# Side-chain swaps in a minibinder against a phage head-tail adaptor

The target was a phage head-tail adaptor from Eubacteriales.

Target sequence: MISPFGQMYLRPGNLWTDFEVRRSVSRNENGFAVTEYVACGVLSGILAEASATDADRTRHRWNQEQHSLTHTLVIRGRADVQKGDQLIAQERGFLVLLCDDIGNLGASGLIYLEERNDIR

Starting binder sequence: HSEVEEFLRFIREKIEKIEERGSDLAEQVAVYLQVIIAVLEREGASKEEKYEAVMFIFEVAKELLDNNPNDPDAEFLREIVDEVERKFIEINQ

Backbone model:
């Protein structure tokens, strides 16, 4: 079991998933704002399909007309990840819908995701 | 019914009890228990991979509770998490 991550790698069963974090940035190109996504970090966690209850619980915290909750990600501690970031795991791309943080007292990382074909 | 199916029913009952509290902390603990259910229902993952993932989720849930010691629900939630963890360990011995 070799990790090429520098170094994302496949594990049997795909419970532990390694992600590249990409974040949108804007730059001026010939007088026009151009938005692109750039790698800004990495993280690992347990990726799981979201339940209907998870979708109900979070429905007021993200735009359900444009997005659907498909997965939850459990990470250790806090990560430098925010709403709107993209998480890339090999051939799978995910949009971060929201990050659940209860207070500033060391809430654990729950990240709510939408898997999307157009991200990668 | 297998021991895993009985355990999943047990967790679901605990999630309902947790959700009756209505607090933000209780809701987050309920999400962790839902992720445990999803892990255990996953096809293709080995028993060892599932065990490691579930134990990690218990660690994270307990860290959440340890970092919220003054929350009125923290003791109640910790007792439930500890009970679910003990039962999970028993069925994997």
């Amino acid at each position: 079991m070799i990790s090429p991550f520098g170094q994302m790698y496949l594990r049997p069963g795909n419970l532990w998933t390694d992600f590249e974090v990409r974040r949108s940035v804007s730059r001026n190109e010939n007088g026009f704002a151009v938005t692109e996504y750039v790698a800004c970090g990495v993280l690992s966690g347990i990726l799981a399909e979201a339940s209907a209850t998870d979708a109900d619980r979070t429905r007021h915290r993200w735009n359900q007309e444009q997005h659907s909750l498909t997965h939850t990600l459990v990470i250790r501690g806090r990560a430098d990840v925010q709403k709107g970031d993209q998480l890339i795991a090999q051939e799978r791309g995910f949009l971060v819908l929201l990050c659940d943080d209860i207070g500033n007292l060391g809430a654990s990382g729950l990240i709510y995701l939408e898997e999307r074909n157009d991200i990668r | 019914h297998s021991e895993v199916e009985e355990f999943l029913r047990f967790i679901r009952e605990k999630i309902e009890k947790i959700e009756e509290r209505g607090s933000d902390l209780a809701e987050q603990v309920a999400v962790y228990l839902q992720v445990i259910i999803a892990v255990l229902e996953r096809e293709g993952a080995s028993k060892e991979e599932k065990y490691e993932a579930v134990m990690f989720i218990f660690e994270v849930a307990k860290e959440l509770l340890d970092n919220n010691p003054n929350d009125p629900d923290a003791e109640f939630l910790r007792e439930i998490v500890d009970e679910v963890e003990r039962k999970f360990i028993e069925i994997n011995q």

All structures and outcomes described here were computed, and none was confirmed by experiment.

## Helix 3, the preceding loop and helix 1

In step 1, the swap E59Q in binder helix 3 was predicted to be harmful. The glutamate had grazed target R76, whereas the glutamine made no lasting contact. Since the two side chains are similar in size, the loss probably reflected a missing attraction to the arginine. The starting design remained the template, the best design so far and the basis for the next step.

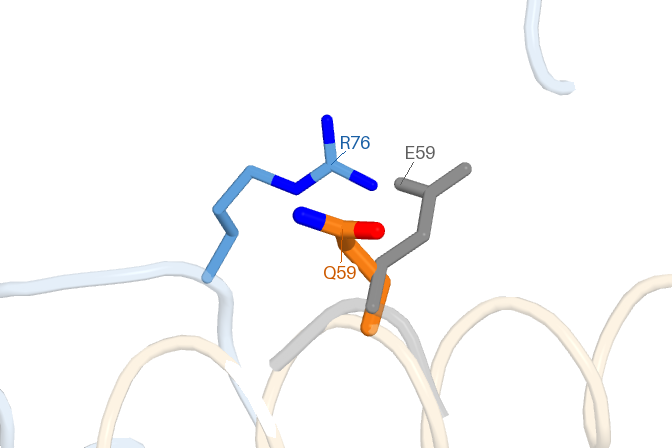
Binder swap E59Q beside target R76, with the old side chain in gray, the new one in orange and the target in blue. Only one of the repeated predictions is pictured each time, with dashes for its possible hydrogen bonds; a bond that most other predictions lack is treated as absent in the text.

Step 2, R42I in the binder loop between helices 2 and 3, was predicted to be harmless. The arginine had rested on target L15 and hydrogen-bonded to the backbone of target L47. Isoleucine kept only the L15 contact, which binder E49 now shared, so the hydrogen bond appeared dispensable. With no gain, the swap was not adopted.

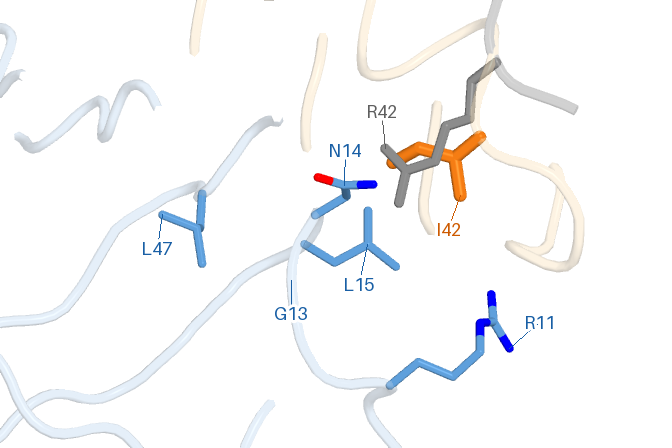
Binder swap R42I with target R11, G13, N14, L15 and L47.

Step 3 combined E19K in helix 1 with A45L in the loop, and the pair came out behind in the prediction. Binder E19 had formed a salt bridge with target R57, while the lysine only brushed target T53. Binder position 45 lay against target L15 both before and after. Reversing a charge beside an arginine was a plausible cause, although the bulkier leucine could not be excluded. Both swaps were discarded.

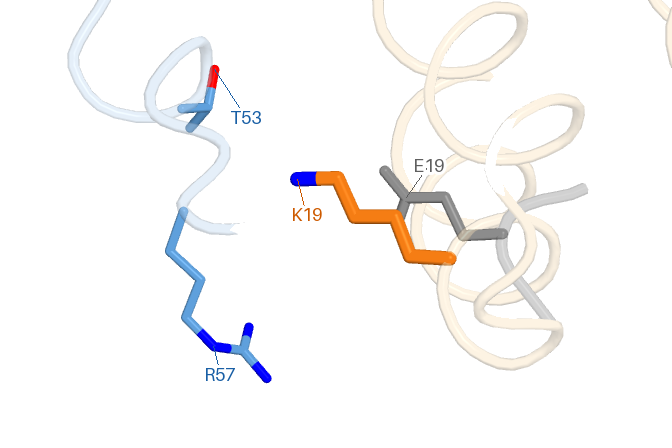
Binder swap E19K with target T53 and R57.

In step 4, L64V in helix 3 left the prediction essentially unchanged, and the template stood. Leucine had skimmed target S108, and valine lay just as loosely along A107, S108 and G109. Binder Y32 gained a hydrogen bond to the target G109 backbone and binder V60 reached target R76, without net benefit.

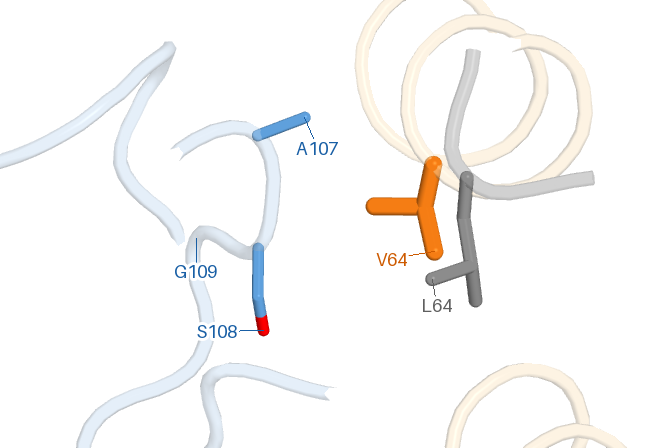
Binder swap L64V with target A107, S108 and G109.

Step 5, E19H in helix 1, was predicted to be helpful. In place of the salt bridge to target R57, histidine both hydrogen-bonded to that arginine and lay against it, while binder E16 took up a salt bridge with it. A polar ring may have suited the arginine's flat guanidinium group better than a charge alone. H19 entered the template.

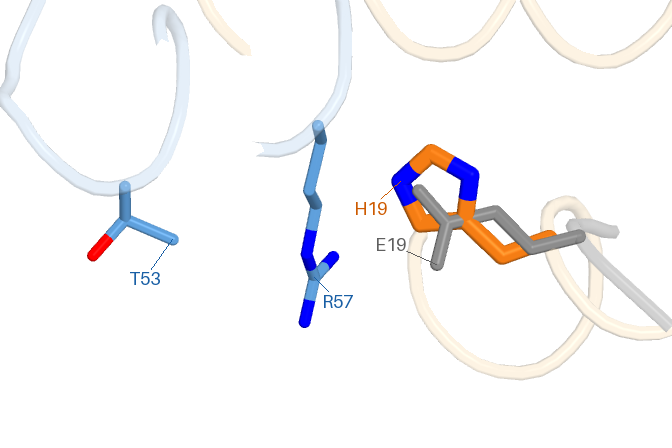
Binder swap E19H with target T53 and R57.

## Helix 2 and positions on helices 3 and 4

The two swaps of step 6, Q34K in helix 2 and I57V in helix 3, were predicted to be tolerated but were not kept. Lysine retained the glutamine's contact with target D54 and added a salt bridge to it. However, it also sat near the like charge of target R57, whose bridge to binder E16 disappeared, and these effects may have cancelled. At binder position 57, the shorter valine kept a marginal contact with target V74 and lost the one with I46.

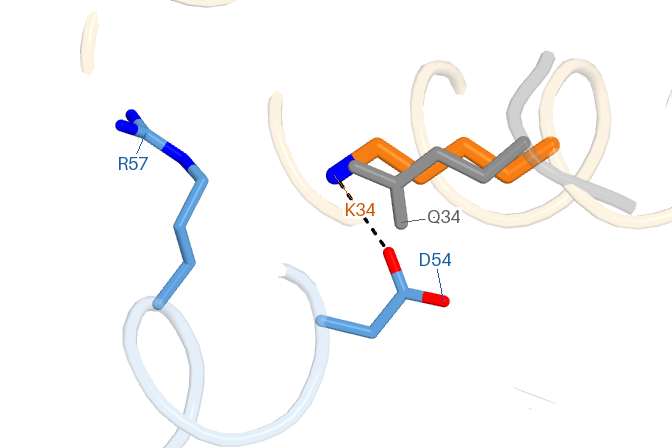
Binder swap Q34K with target D54 and R57.

Step 7, E75Q in helix 4, made no appreciable difference to the prediction. Neither side chain engaged the target steadily. Elsewhere, binder E49 reached target G13 and the N14 backbone, binder E52 met target P12, and binder A53 left target I46. The template was unchanged.

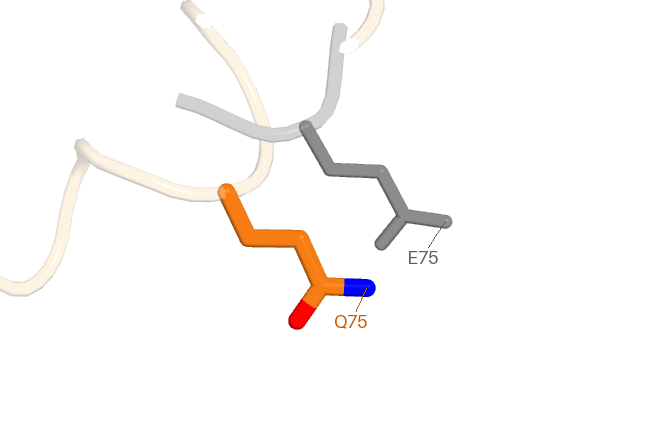
Binder swap E75Q, with no target residue near enough to be drawn.

In step 8, Q34N in helix 2 and N67R in helix 3 together came out ahead in the prediction. The shorter amide of N34 stayed against target D54 and added a hydrogen bond to it. R67 formed a salt bridge with target D101, where the asparagine had made no stable contact.

The binder also shifted on the target. Its H19 gained contact with target T53 and a backbone hydrogen bond to target R57, and its D24 hydrogen-bonded to target H60. Meanwhile, binder E16, V35 and A53 lost their contacts with target R57, T72 and I46, respectively. Each new side chain complemented an aspartate, but neither could be credited alone. Both were carried forward.

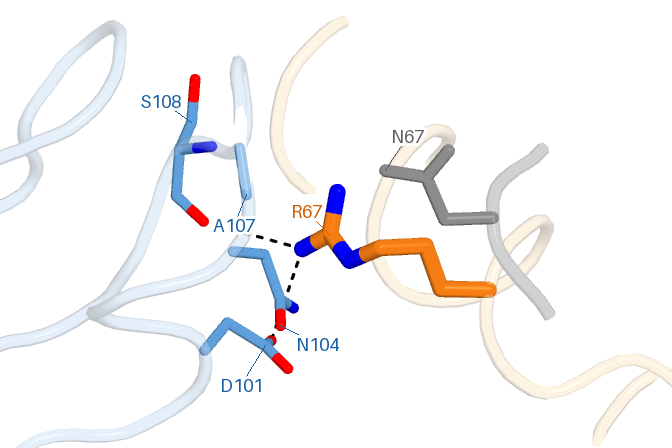
Binder swap N67R with target D101, N104, A107 and S108.

Step 9, A38Q in helix 2, was predicted to be harmless. Alanine had scarcely reached target A48, whereas glutamine lay against target A48 and E49 and hydrogen-bonded to the latter's backbone. The cost of ordering and desolvating a flexible polar side chain may have offset these additions. The template kept A38.

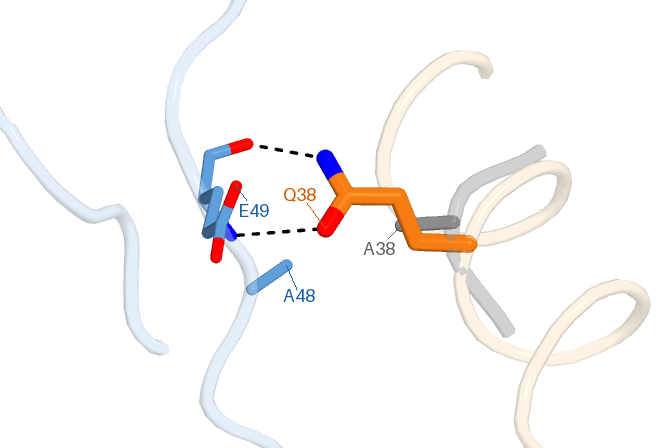
Binder swap A38Q with target A48 and E49.

## The end of helix 3 and the patch around target L15

In step 10, E63A in helix 3 came out level with the template and was set aside. Shortening the side chain removed only a glancing contact with target S108, which suggested that the glutamate contributed little.

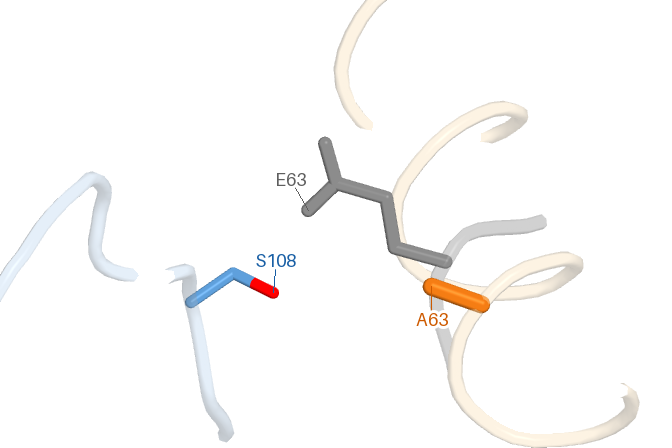
Binder swap E63A with target S108.

Step 11 paired V39D in helix 2 with R42L in the loop and was predicted to be damaging. Both positions still touched target L15, and the leucine also lay against target N14, but the arginine's hydrogen bonds to the target N14 and L47 backbones were gone. The binder moved, bringing its N34 and I57 to target S51 and V74 and separating its D24, V31 and V60 from target H60, T72 and S108.

Because isoleucine had been tolerated at position 42 on an earlier template, the likelier cause was the aspartate's charge against the nonpolar L15. V39D was never tested alone, however. Neither swap was retained.

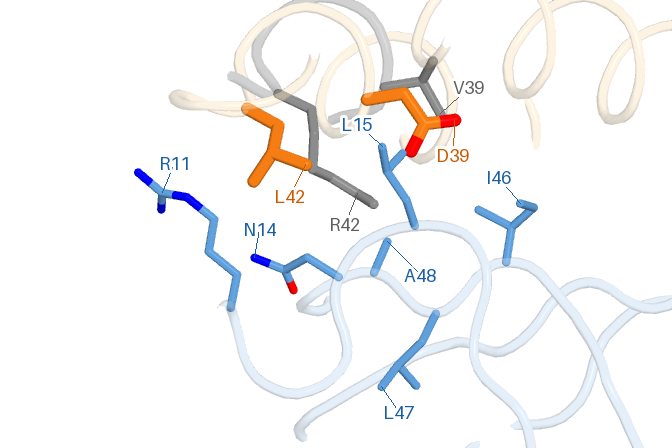
Binder swaps R42L and V39D with target R11, N14, L15, I46, L47 and A48.

Step 12, E63T, was predicted to be tolerated. Threonine exchanged the faint contact with target S108 for equally faint ones with I102 and L105, and binder R67 settled against target L105. As with alanine, the identity of this peripheral residue seemed to matter little, and E63 stayed.

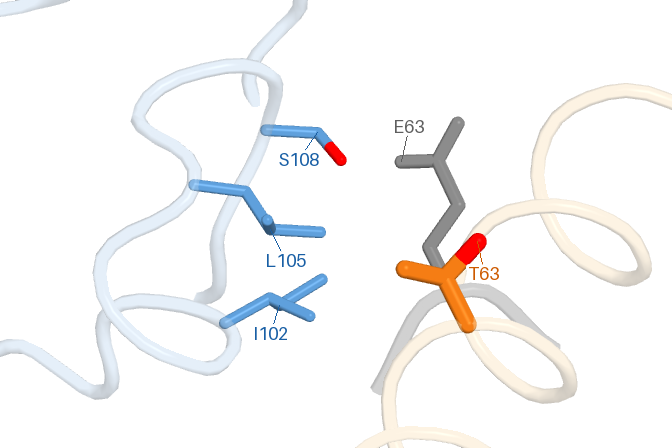
Binder swap E63T with target I102, L105 and S108.

In step 13, L64S in helix 3 was predicted to be advantageous. Leucine had only brushed target D101, and serine made no steady contact, so the position's own contacts did not explain the gain. On helix 2, binder D24 and L25 came to rest on target R61 and I102, and binder Q28 hydrogen-bonded to the target D100 backbone. Binder V60 lost its contact with target S108.

A small polar residue may have let helix 2 sit closer. Valine had brought no benefit here, though it was tried on a different template. S64 was adopted.

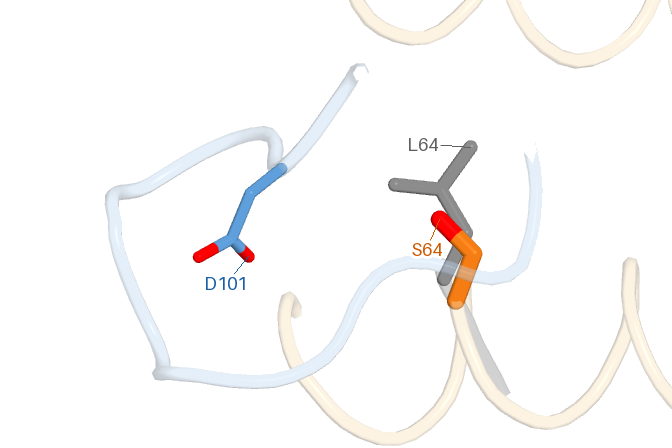
Binder swap L64S with target D101.

Step 14, K47R near the start of helix 3, was neutral in the prediction and was not taken up. The swap conserved the positive charge, and neither residue held a contact with the target.

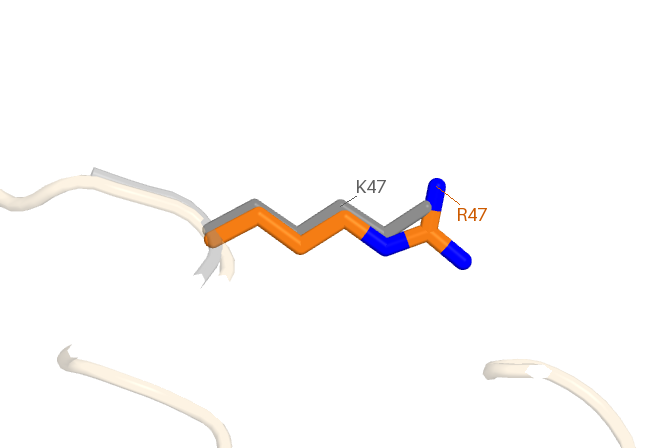
Binder swap K47R, with no target residue near enough to be drawn.

## Positions facing target D54, and the binder loop

In step 15, H19Y in helix 1 was predicted to be harmless. Tyrosine still lay against target T53 and R57, but it lost the histidine's hydrogen bonds to R57 and instead touched and hydrogen-bonded to target D54. Binder E27 turned from target R57 to H60 and R61, and binder D24 gained a backbone hydrogen bond to R61. Either polar ring therefore seemed to fit this site, and the template kept histidine.

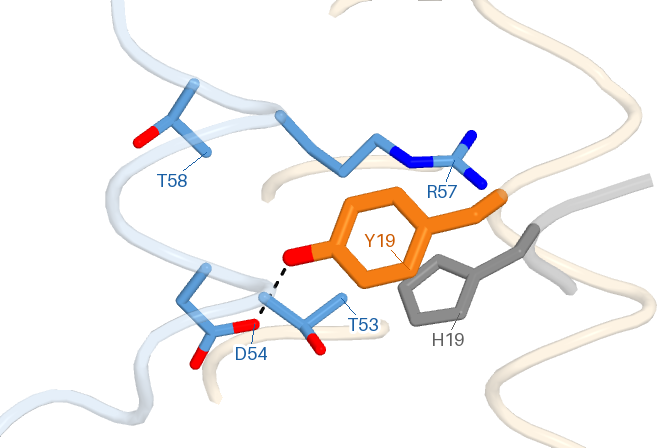
Binder swap H19Y with target T53, D54, R57 and T58.

Step 16, V31P in the middle of helix 2, came out far behind in the prediction and was rejected. Valine had nestled among target D54, T72 and L110, and proline no longer reached T72. Binder H19 lost its backbone hydrogen bond to target R57, and binder D24 parted from target H60 and R61. New contacts from binder N34 to target S51, and from binder E59 and V60 to target R76, did not compensate. Proline lacks the backbone amide hydrogen that a helix needs, so it probably distorted this central helix.

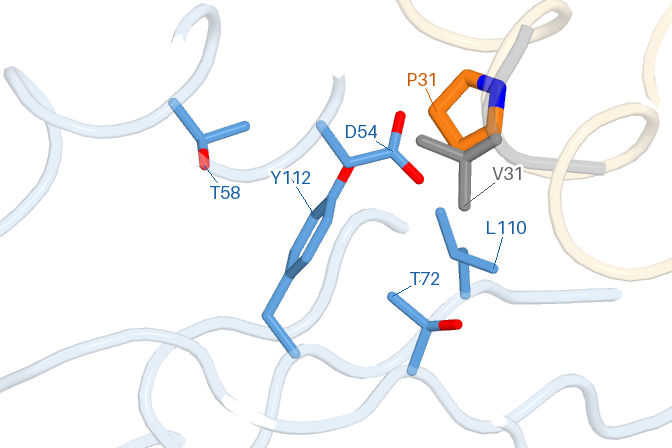
Binder swap V31P with target D54, T58, T72, L110 and Y112.

In step 17, the loop swap R42K was predicted to be tolerated. Like isoleucine, lysine kept the contact with target L15 and gave up the hydrogen bond to the target L47 backbone. This again suggested that the hydrocarbon part of the side chain was sufficient. R42 stayed in the template.

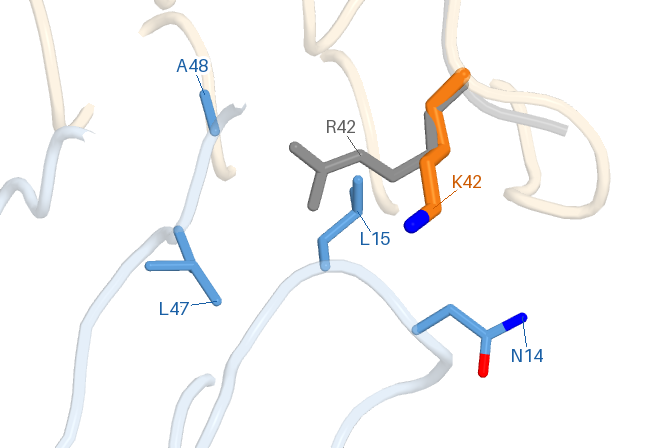
Binder swap R42K with target N14, L15, L47 and A48.

## The interface as a whole

The best design was the template from step 13, which carried E19H, Q34N, L64S and N67R. It came out far ahead of the starting binder, and its interface was predicted with confidence.

Final binder sequence: HSEVEEFLRFIREKIEKIHERGSDLAEQVAVYLNVIIAVLEREGASKEEKYEAVMFIFEVAKESLDRNPNDPDAEFLREIVDEVERKFIEINQ

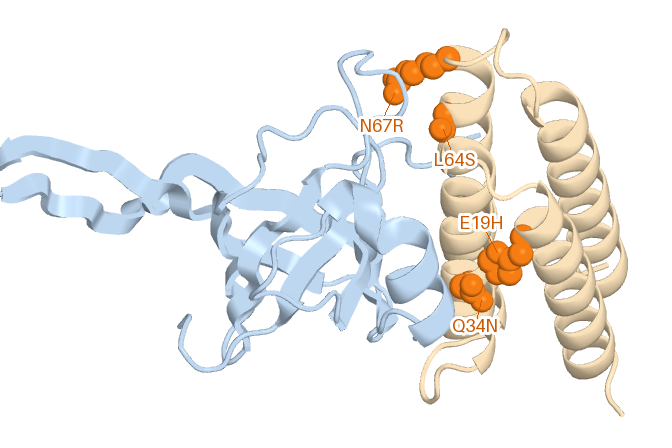
The final complex, with the target in pale blue, the binder in pale orange and the side chains that differ from the start as orange spheres.

Against this target, the predictions favored an unbroken helix 2 with a largely nonpolar face. Binder V31, Y32 and V35 covered target A48, T72, V74 and L110, while binder V39, R42 and A45 gathered around target L15. From helix 3, binder F56 lay against target W16, I46, V74, I75 and R76, supported by binder I57 and V60. Y32, V35, F56 and V60 were never swapped, so their roles were inferred from contacts alone.

Around this core, the predictions favored a polar ring at binder position 19 against target R57, and an acid at position 59, which formed a salt bridge with target R76 in the final model. They also favored a small polar residue at binder position 64 and the combination of N34 with R67. In the final model, N34 hydrogen-bonded to target D54, and R67 met target L105 and the A107 backbone rather than D101. The polar binder residues D24, E27 and Q28 engaged target H60, R57 and D100, respectively.

Binder positions 38, 42, 47, 63 and 75 accepted the single swaps tried, without benefit. The predictions argued most strongly against proline at position 31, and also against neutralizing E59. With less certainty, because each came with a second swap, they disfavored a positive charge at position 19 and a negative charge at position 39.